# Mutating a helical minibinder against a RimI-like acetylase

This site posed a problem of mixed chemistry. Aromatic rings and small hydrophobic side chains lay among acids and arginines, so a binder had to cover nonpolar surface while accommodating the charges beside it. The target was a ribosomal protein S18 acetylase RimI-like enzyme from Micrococcales, possibly just one domain of it. All structures and binding outcomes here were computed, and none was checked by experiment.

Target sequence: MNTVTIRSLRVEEWRTYRAVRLAALADAPDAFGGTYDAALAYPEQLWRDWCGQPSWFAFAGDEPVGMVRIARADDRDLPELISMWVAPAARGTSVAADLIGCVLTWARAGGDHGVRLHVIESNLRARALYRRMGFVENEIREQLPNGRVELEAEMIFDR

Starting binder: DADLDRYFESHEQVVDKHMPSTPKVDELKRRAREEYERLRAELEAATDPRERRRIRRRMRRLIIQYFSHILEYSR

Here is the predicted structure of the unmutated complex.
């Protein structure tokens, strides 16, 4: 098995970002707010802008096998972990935990007192992983932005 | 700034084209517009070039963060 490395992408690597998002949407369409067909149509500038945001990609050799990133529109809010995905071939390895670790390290270095995320209630595996990483569920539930009836649980890492 | 206004509007158009009109999407869009207008008013009131540059950076970051939250939101 190839050594897994984790790094951020440069803006000119926006095609890699897009390819990973499309792979994630093809793999787990129910887990994401957007759709594969919509993402195919997003203009290049969106992908380039998203590369400029805090994000981490796991590579097995040259092949991307996972990603995660941070969203925060308001500096007063906790940073939010989003776009978490690990390719089927890398499941059961430390890749998911390592990606989450990058987010937590980034938040601590930036002086943030925590990180929040939302995860579909039925995704028991992801919820268990986040719990093992120190996230704690609260009672807040939110509707998915993509119009699905499923709710997502809010989880907080408080340092 | 007319360039930032067009940038904001182009993101709204992508969301309108590709995302359903749901309470969550509508709320996120409304919050994005509300915060954008607040920062735009701060920009119009500011005269220091360094302060104006700082406000423009916040406005651009706000656009990217709110709309990527809607379009890329995942668990």
């Amino acid at each position: 098995m190839n050594t897994v490395t984790i790094r951020s992408l440069r803006v000119e690597e926006w095609r890699t970002y897009r390819a990973v998002r499309l792979a994630a949407l093809a793999d787990a369409p129910d887990a994401f707010g957007g759709t594969y067909d919509a993402a195919l149509a997003y203009p290049e500038q969106l992908w380039r802008d998203w590369c400029g945001q805090p994000s981490w990609f796991a590579f097995a050799g040259d092949e991307p096998v996972g990603m995660v990133r941070i969203a925060r529109a308001d500096d007063r809010d906790l940073p939010e972990l989003i776009s978490m995905w690990v390719a089927p071939a890398a499941r059961g390895t430390s890749v998911a935990a390592d990606l989450i670790g990058c987010v937590l390290t980034w938040a601590r270095a930036g002086g943030d007192h925590g990180v929040r995320l939302h995860v579909i209630e039925s995704n028991l595996r992801a919820r268990a992983l986040y719990r093992r990483m120190g996230f704690v569920e609260n009672e807040i539930r939110e509707q998915l932005p993509n119009g699905r009836v499923e709710l997502e649980a809010e989880m907080i890492f408080d340092r | 700034d007319a360039d930032l206004d067009r940038y904001f509007e182009s993101h709204e158009q992508v969301v309108d084209k590709h995302m359903p009109s749901t309470p969550k999407v509508d709320e996120l869009k409304r919050r994005a517009r509300e915060e954008y207008e607040r920062l735009r008013a701060e920009l119009e009131a500011a005269t220091d070039p360094r302060e104006r540059r700082r406000i423009r950076r916040r406005m651009r970051r706000l656009i990217i963060q709110y709309f990527s939250h809607i379009l890329e939101y995942s668990r």

The binder had 75 residues, forming three helices and a C-terminal tail. Each trial mutated the current lead, meaning the best design so far, and was compared with it.

## Trial 1: H69L

With H69L in place, predicted binding rose. In the binder's third helix, His69 had only grazed target Glu80, whereas leucine packed against target Ala71. A nonpolar side chain probably suited that small hydrophobic surface better. This design became the current lead.

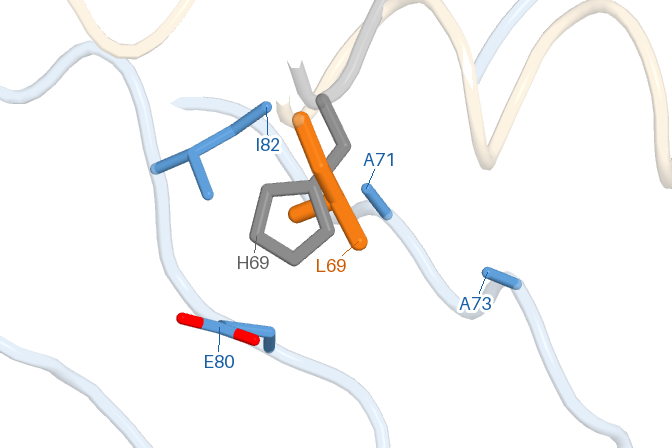
H69L near target Ala71, Glu80 and Ile82, with the old side chain gray, the new one orange and target residues blue. These views use one predicted model apiece and draw its polar contacts as dashes; the text follows the consensus of the predictions, so the two can differ.

## Trial 2: S68E

If I had to sum up the prediction for S68E in a word, it would be "worse". Ser68, in the third helix, had hydrogen-bonded to target Trp50 and Arg69. Glutamate packed there and formed a salt bridge with Arg69, but binder Glu72 lost its own bridge to that arginine. The acids may have competed, and serine stayed.

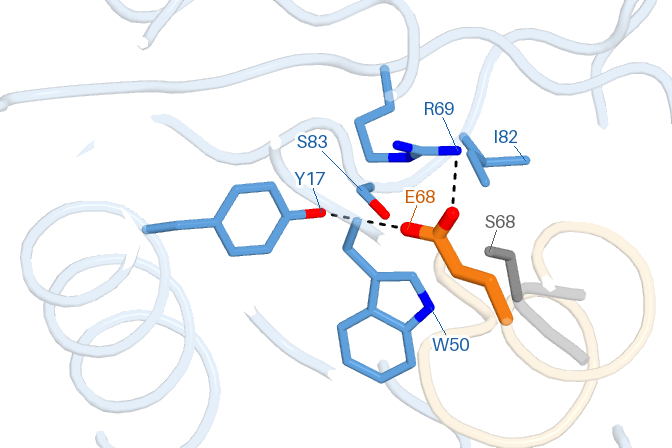
S68E with target Trp50, Arg69 and Ile82.

## Trial 3: I64Y

The model suggested that I64Y severely hindered recognition of the target. Ile64, also in the third helix, had packed against target Asp49 and Gln53. Tyrosine hydrogen-bonded to Gln53 but left Asp49, and binder Gln65 came off target Ala73. The ring may have been too bulky here, and it was dropped.

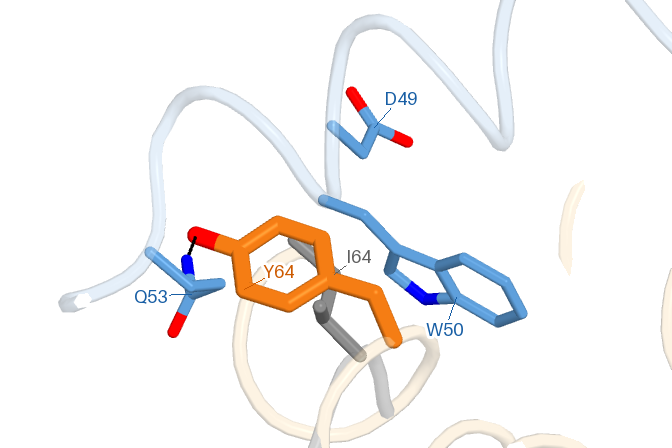
I64Y beside target Asp49, Trp50 and Gln53.

## Trial 4: H18F

Introducing H18F gave steady predicted binding. His18, in the first helix, had rested on target Ala38 and Tyr42, and phenylalanine reached Ala41 as well. The patch accepted either ring, and the current lead was unchanged.

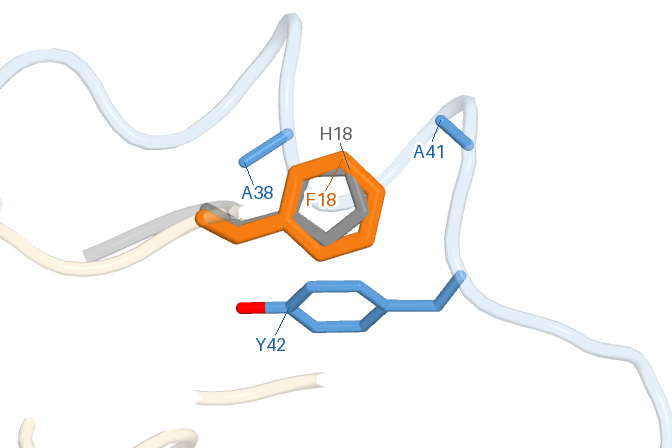
H18F against target Ala38, Ala41 and Tyr42.

## Trial 5: H18F/R31K/Y73G

With H18F/R31K/Y73G in place, modelled binding stayed level. Phe18 again reached target Ala41, while lysine in the second helix gave up Arg31's salt bridge to target Asp77. In the tail, glycine removed Tyr73's packing on target His118, Pro145 and Glu152, along with its hydrogen bond to Glu152. The contacts did not explain why these losses cost so little. The set was not kept.

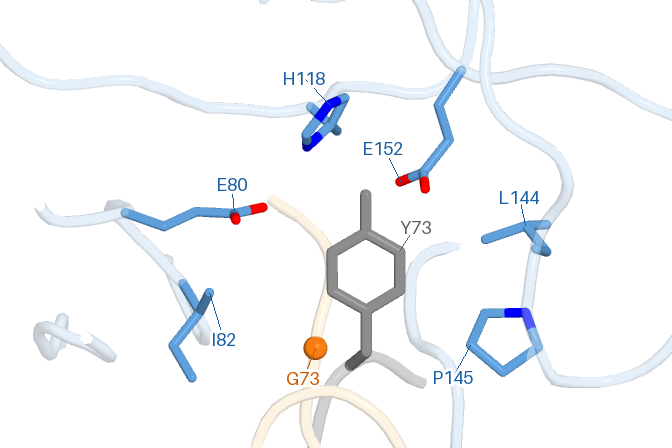
Y73G near target His118, Pro145 and Glu152.

## Trial 6: L62K/I64Y/R75H

In a word, the computed result for L62K/I64Y/R75H was "worse". Leu62 had scarcely met target Ala73, whereas lysine bonded to its backbone and paired with target Asp75. Tyr64 added packing on target Trp50 and a hydrogen bond to Gln53. At the binder's tip, His75 traded arginine's salt bridge with target Glu152 for hydrogen bonds to Ala31 and Asn123. Trial 3 made Tyr64 the likeliest culprit, and all three were discarded.

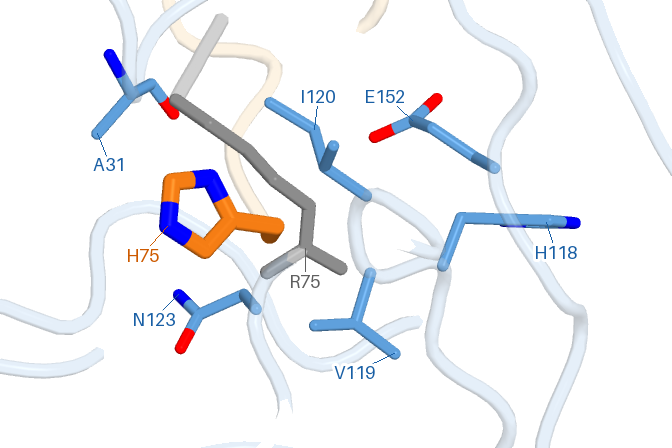
R75H near target Ala31, Asn123 and Glu152, with the old binder laid onto the new pose.

## Trial 7: R38W/R60K/E72D

The model suggested that R38W/R60K/E72D did not affect recognition. Trp38 removed a positive charge near target Arg76 but found no stable contact, and Lys60 lost arginine's salt bridge to target Asp49. In the tail, Asp72 preserved glutamate's hydrogen bonds to target Tyr17 and Ser83 and its bridges to Arg21 and Arg69. The shorter acid seemed adequate, but nothing was carried forward.

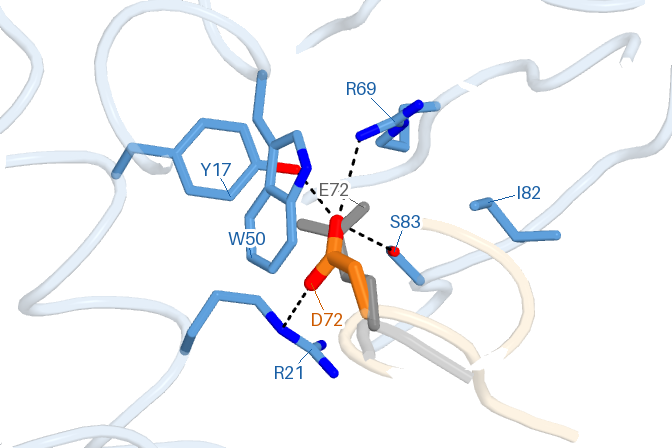
E72D among target Tyr17, Arg21, Arg69 and Ser83.

## Trial 8: Q65G

Introducing Q65G gave tighter predicted binding. Gln65, in the third helix, had hydrogen-bonded to target Gln53 and the Arg72 backbone while packing along Ala71 through Ala73. Glycine only brushed that strand and loop, so the contacts did not account for the gain. Relief of crowding was one possibility. Gly65 joined the current lead.

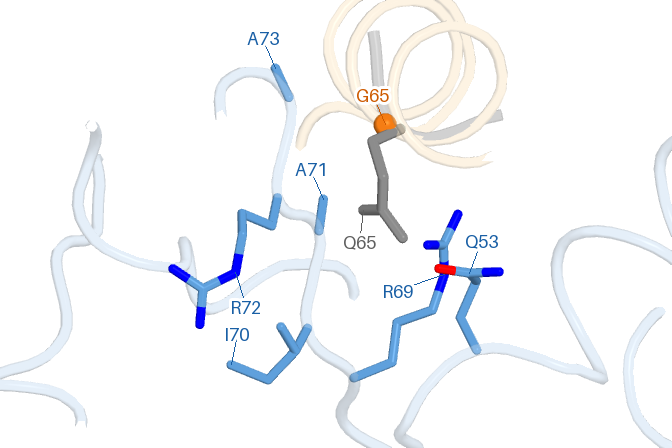
Q65G facing target Gln53, Ala71, Arg72 and Ala73.

## Trial 9: E35R/Y73G

With E35R/Y73G in place, expected binding held level. Glu35, in the second helix, had paired with target Arg76 but sat close to the like-charged Asp74. Arginine paired with target Asp77 instead, while binder Arg31 lost that partner. Gly73 gave up packing on target Leu144 and Pro145. Neither mutation was retained.

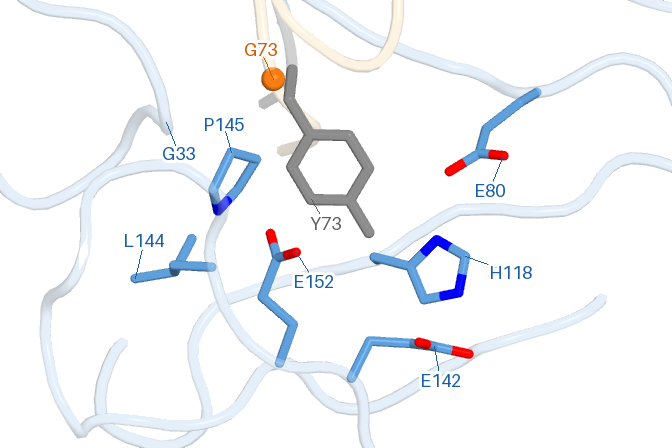
Y73G beside target Gly33, Leu144 and Pro145.

## Trial 10: S68E

My one-word summary of the prediction for S68E, now alongside Gly65, would be "worse". Glutamate again exchanged serine's hydrogen bonds to target Trp50 and Arg69 for packing and a salt bridge. Binder Glu72 kept its bridges this time, so competition could not be the whole explanation. Partly burying a larger, charged group beside Trp50 and Ile82 seemed a likelier cost. Serine remained.

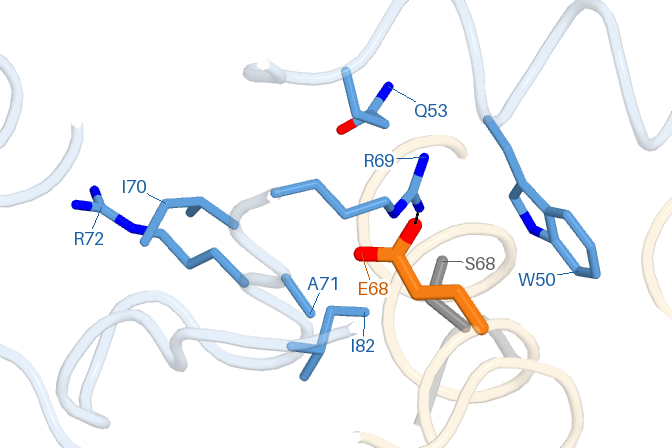
S68E among target Trp50, Arg69, Ala71 and Ile82.

## Trial 11: E72N

According to the model, E72N left recognition about the same. Asparagine lost glutamate's salt bridges to target Arg21 and Arg69, yet hydrogen-bonded to Arg21 and still packed on Trp50. A compact polar group apparently sufficed without a charge. The current lead kept Glu72.

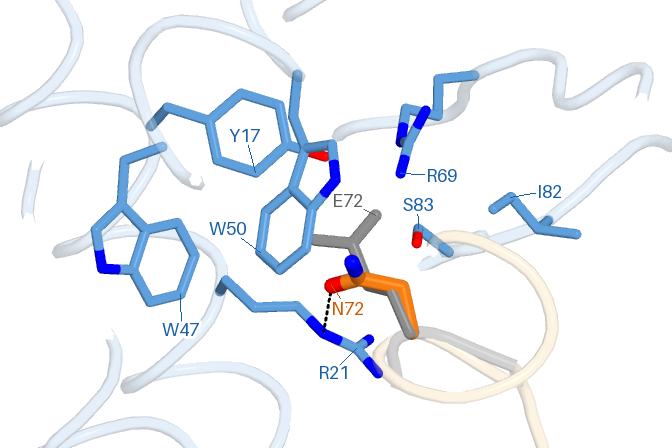
E72N with target Arg21, Trp50, Arg69 and Ser83.

## Trial 12: R31M/L69I

Introducing R31M/L69I left computed binding steady. Met31 lost the salt bridge to target Asp77. Leu69 had packed on target Glu80 in the current lead, while isoleucine touched it and the nearby alanines only lightly. Both changes seemed tolerated, but neither was adopted.

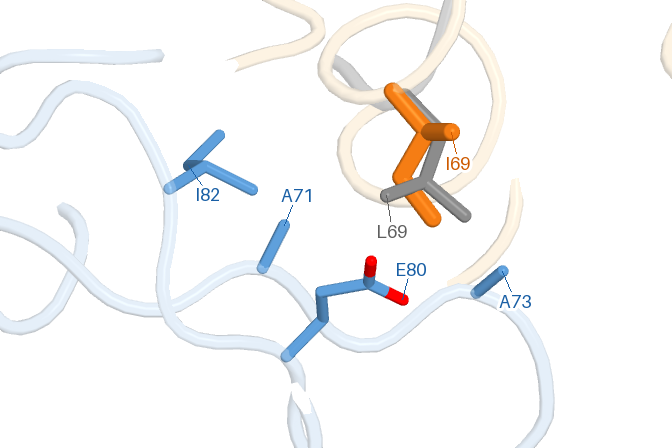
L69I near target Ala71, Ala73 and Glu80.

## Trial 13: R38Q/G65N/Y73G

With R38Q/G65N/Y73G in place, predicted binding barely moved. Gln38 removed the like charge near target Arg76, and Gly73 again vacated target Leu144 and Pro145. Asn65 restored glutamine-like contacts with target Gln53 and Ala71 through Ala73, adding a hydrogen bond to Arg69. Gains and losses may have cancelled, and the current lead stood.

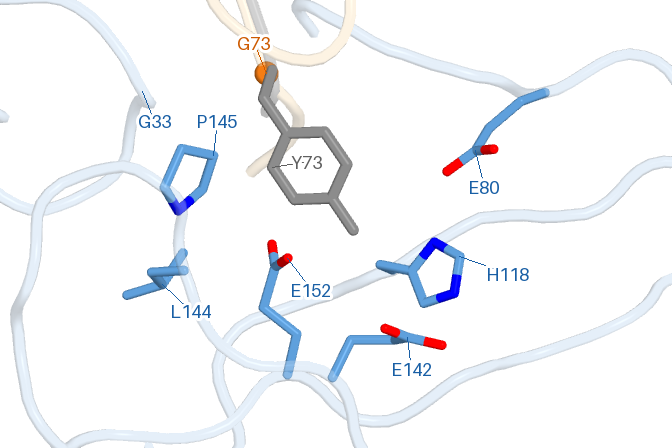
Y73G with target Gly33, Leu144 and Pro145.

## Trial 14: E72Y

Summed up in a word, the modelled outcome of E72Y was "worse". Tyrosine packed among target Tyr17, Arg21, Trp47 and Trp50, but lost glutamate's side-chain hydrogen bonds and salt bridges. Since neutral asparagine had been tolerated, bulk or poorly placed polar atoms probably mattered more than the missing charge. The mutation was dropped.

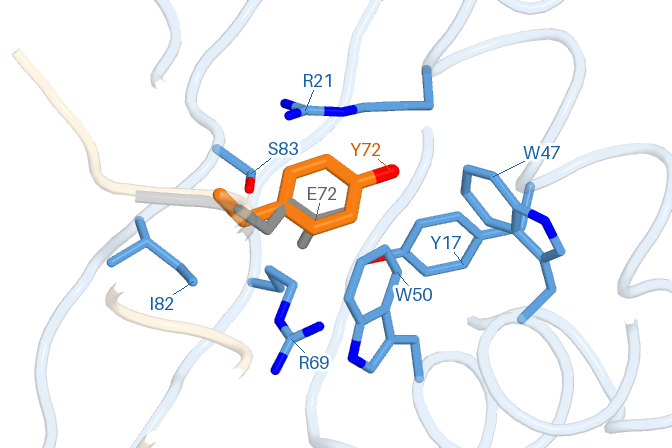
E72Y among target Tyr17, Arg21, Trp47 and Trp50.

## Trial 15: Y7F/R75T

The model suggested that Y7F/R75T enhanced recognition. In the first helix, Phe7 packed on target Asp49, to which tyrosine had hydrogen-bonded. Thr75 gave up arginine's packing on target Phe32 and Val119 and its bridge to Glu152, forming a backbone-to-backbone hydrogen bond with Ala31. A shorter residue may have let the tail settle, though neither mutation was tested alone. Both entered the current lead.

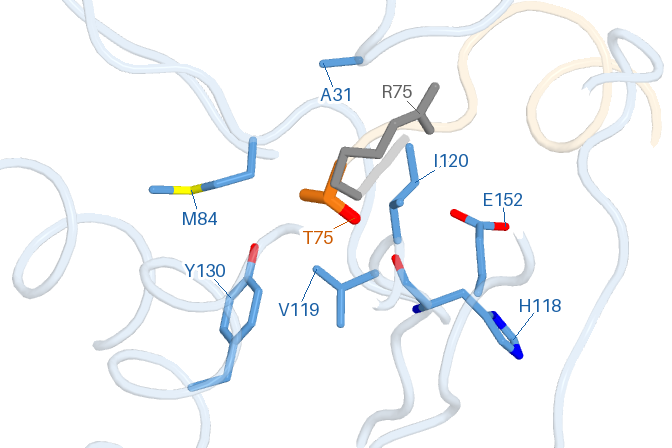
R75T near target Ala31, Val119 and Glu152.

## Trial 16: H18F/Y66M/S74T

Introducing H18F/Y66M/S74T gave tighter modelled binding. Phe18 added target Ala41 to histidine's contacts, and Met66 packed on target Ala73 as tyrosine had. Thr74 lost serine's hydrogen bond to the target Ser83 backbone but added packing on Ile82, plausibly through its extra methyl group. H18F alone had been neutral in an earlier design, so the other two may have mattered more, but the credit could not be divided. All three were carried forward.

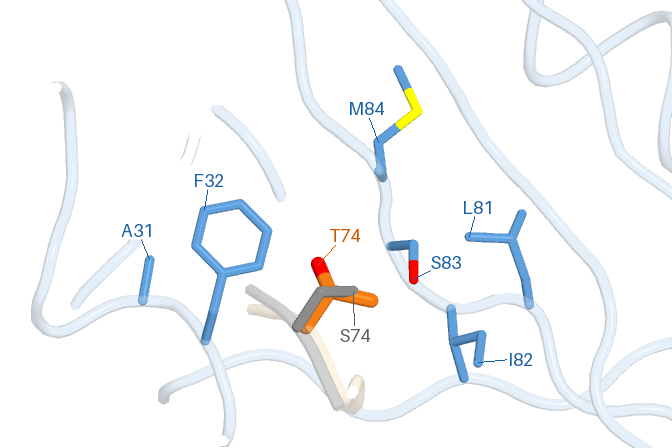
S74T against target Phe32, Ile82 and Ser83.

## Trial 17: S68E

With S68E placed in this updated lead, predicted binding fell. Glutamate bridged to target Arg69 and pressed against Trp50, Ala71 and Ile82, at the expense of serine's hydrogen bonds. Binder Glu72 also lost its packing on target Tyr17. This again suggested a space better suited to a small hydroxyl side chain, and serine stayed.

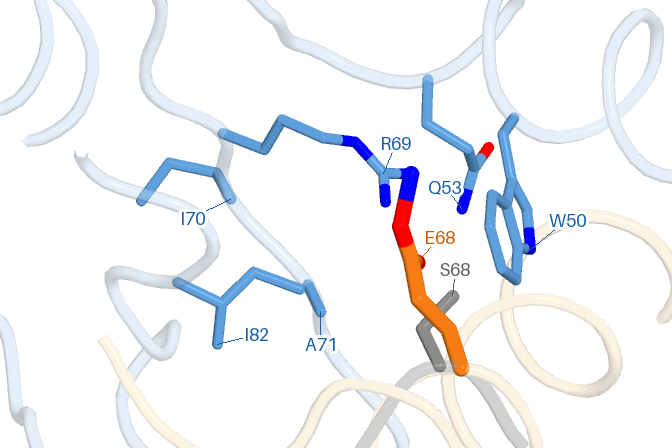
S68E beside target Trp50, Arg69, Ala71 and Ile82.

## The resulting design

The best design came from trial 16 and carried Y7F/H18F/Q65G/Y66M/H69L/S74T/R75T. Its predicted binding was far better than that of the start, and its interface was modelled with confidence.

Final binder: DADLDRFFESHEQVVDKFMPSTPKVDELKRRAREEYERLRAELEAATDPRERRRIRRRMRRLIIGMFSLILEYTT

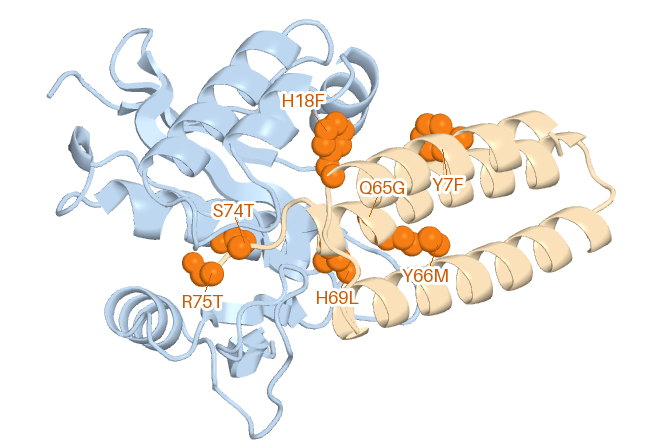
The final complex, with the target pale blue, the binder pale orange and side chains that differ from the start as orange spheres.

## What this target wants from a binder

The predictions favored compact side chains along the binder's third helix and tail, which carried much of the interface. That meant isoleucine at 64 against target Asp49 and Gln53, glycine at 65, serine at 68 bonding to target Trp50 and Arg69, and an aliphatic residue at 69 near target Ala71. Position 72 suited an acid or small amide beside target Tyr17, Arg21 and Arg69.

Threonines at 74 and 75, lying along target Phe32 and Ala31, were favored only within combinations, as were Phe7 and Met66. Either histidine or phenylalanine at 18 covered target Ala38 and Tyr42. Binder Tyr73 and the charges at 31, 35 and 38 appeared negotiable, though these too were changed only alongside other mutations.

The substitutions to avoid were tyrosine at 64 or 72 and glutamate at 68. Each made new contacts yet weakened predicted binding, which suggested that fitting the available space mattered more than adding a ring or a salt bridge.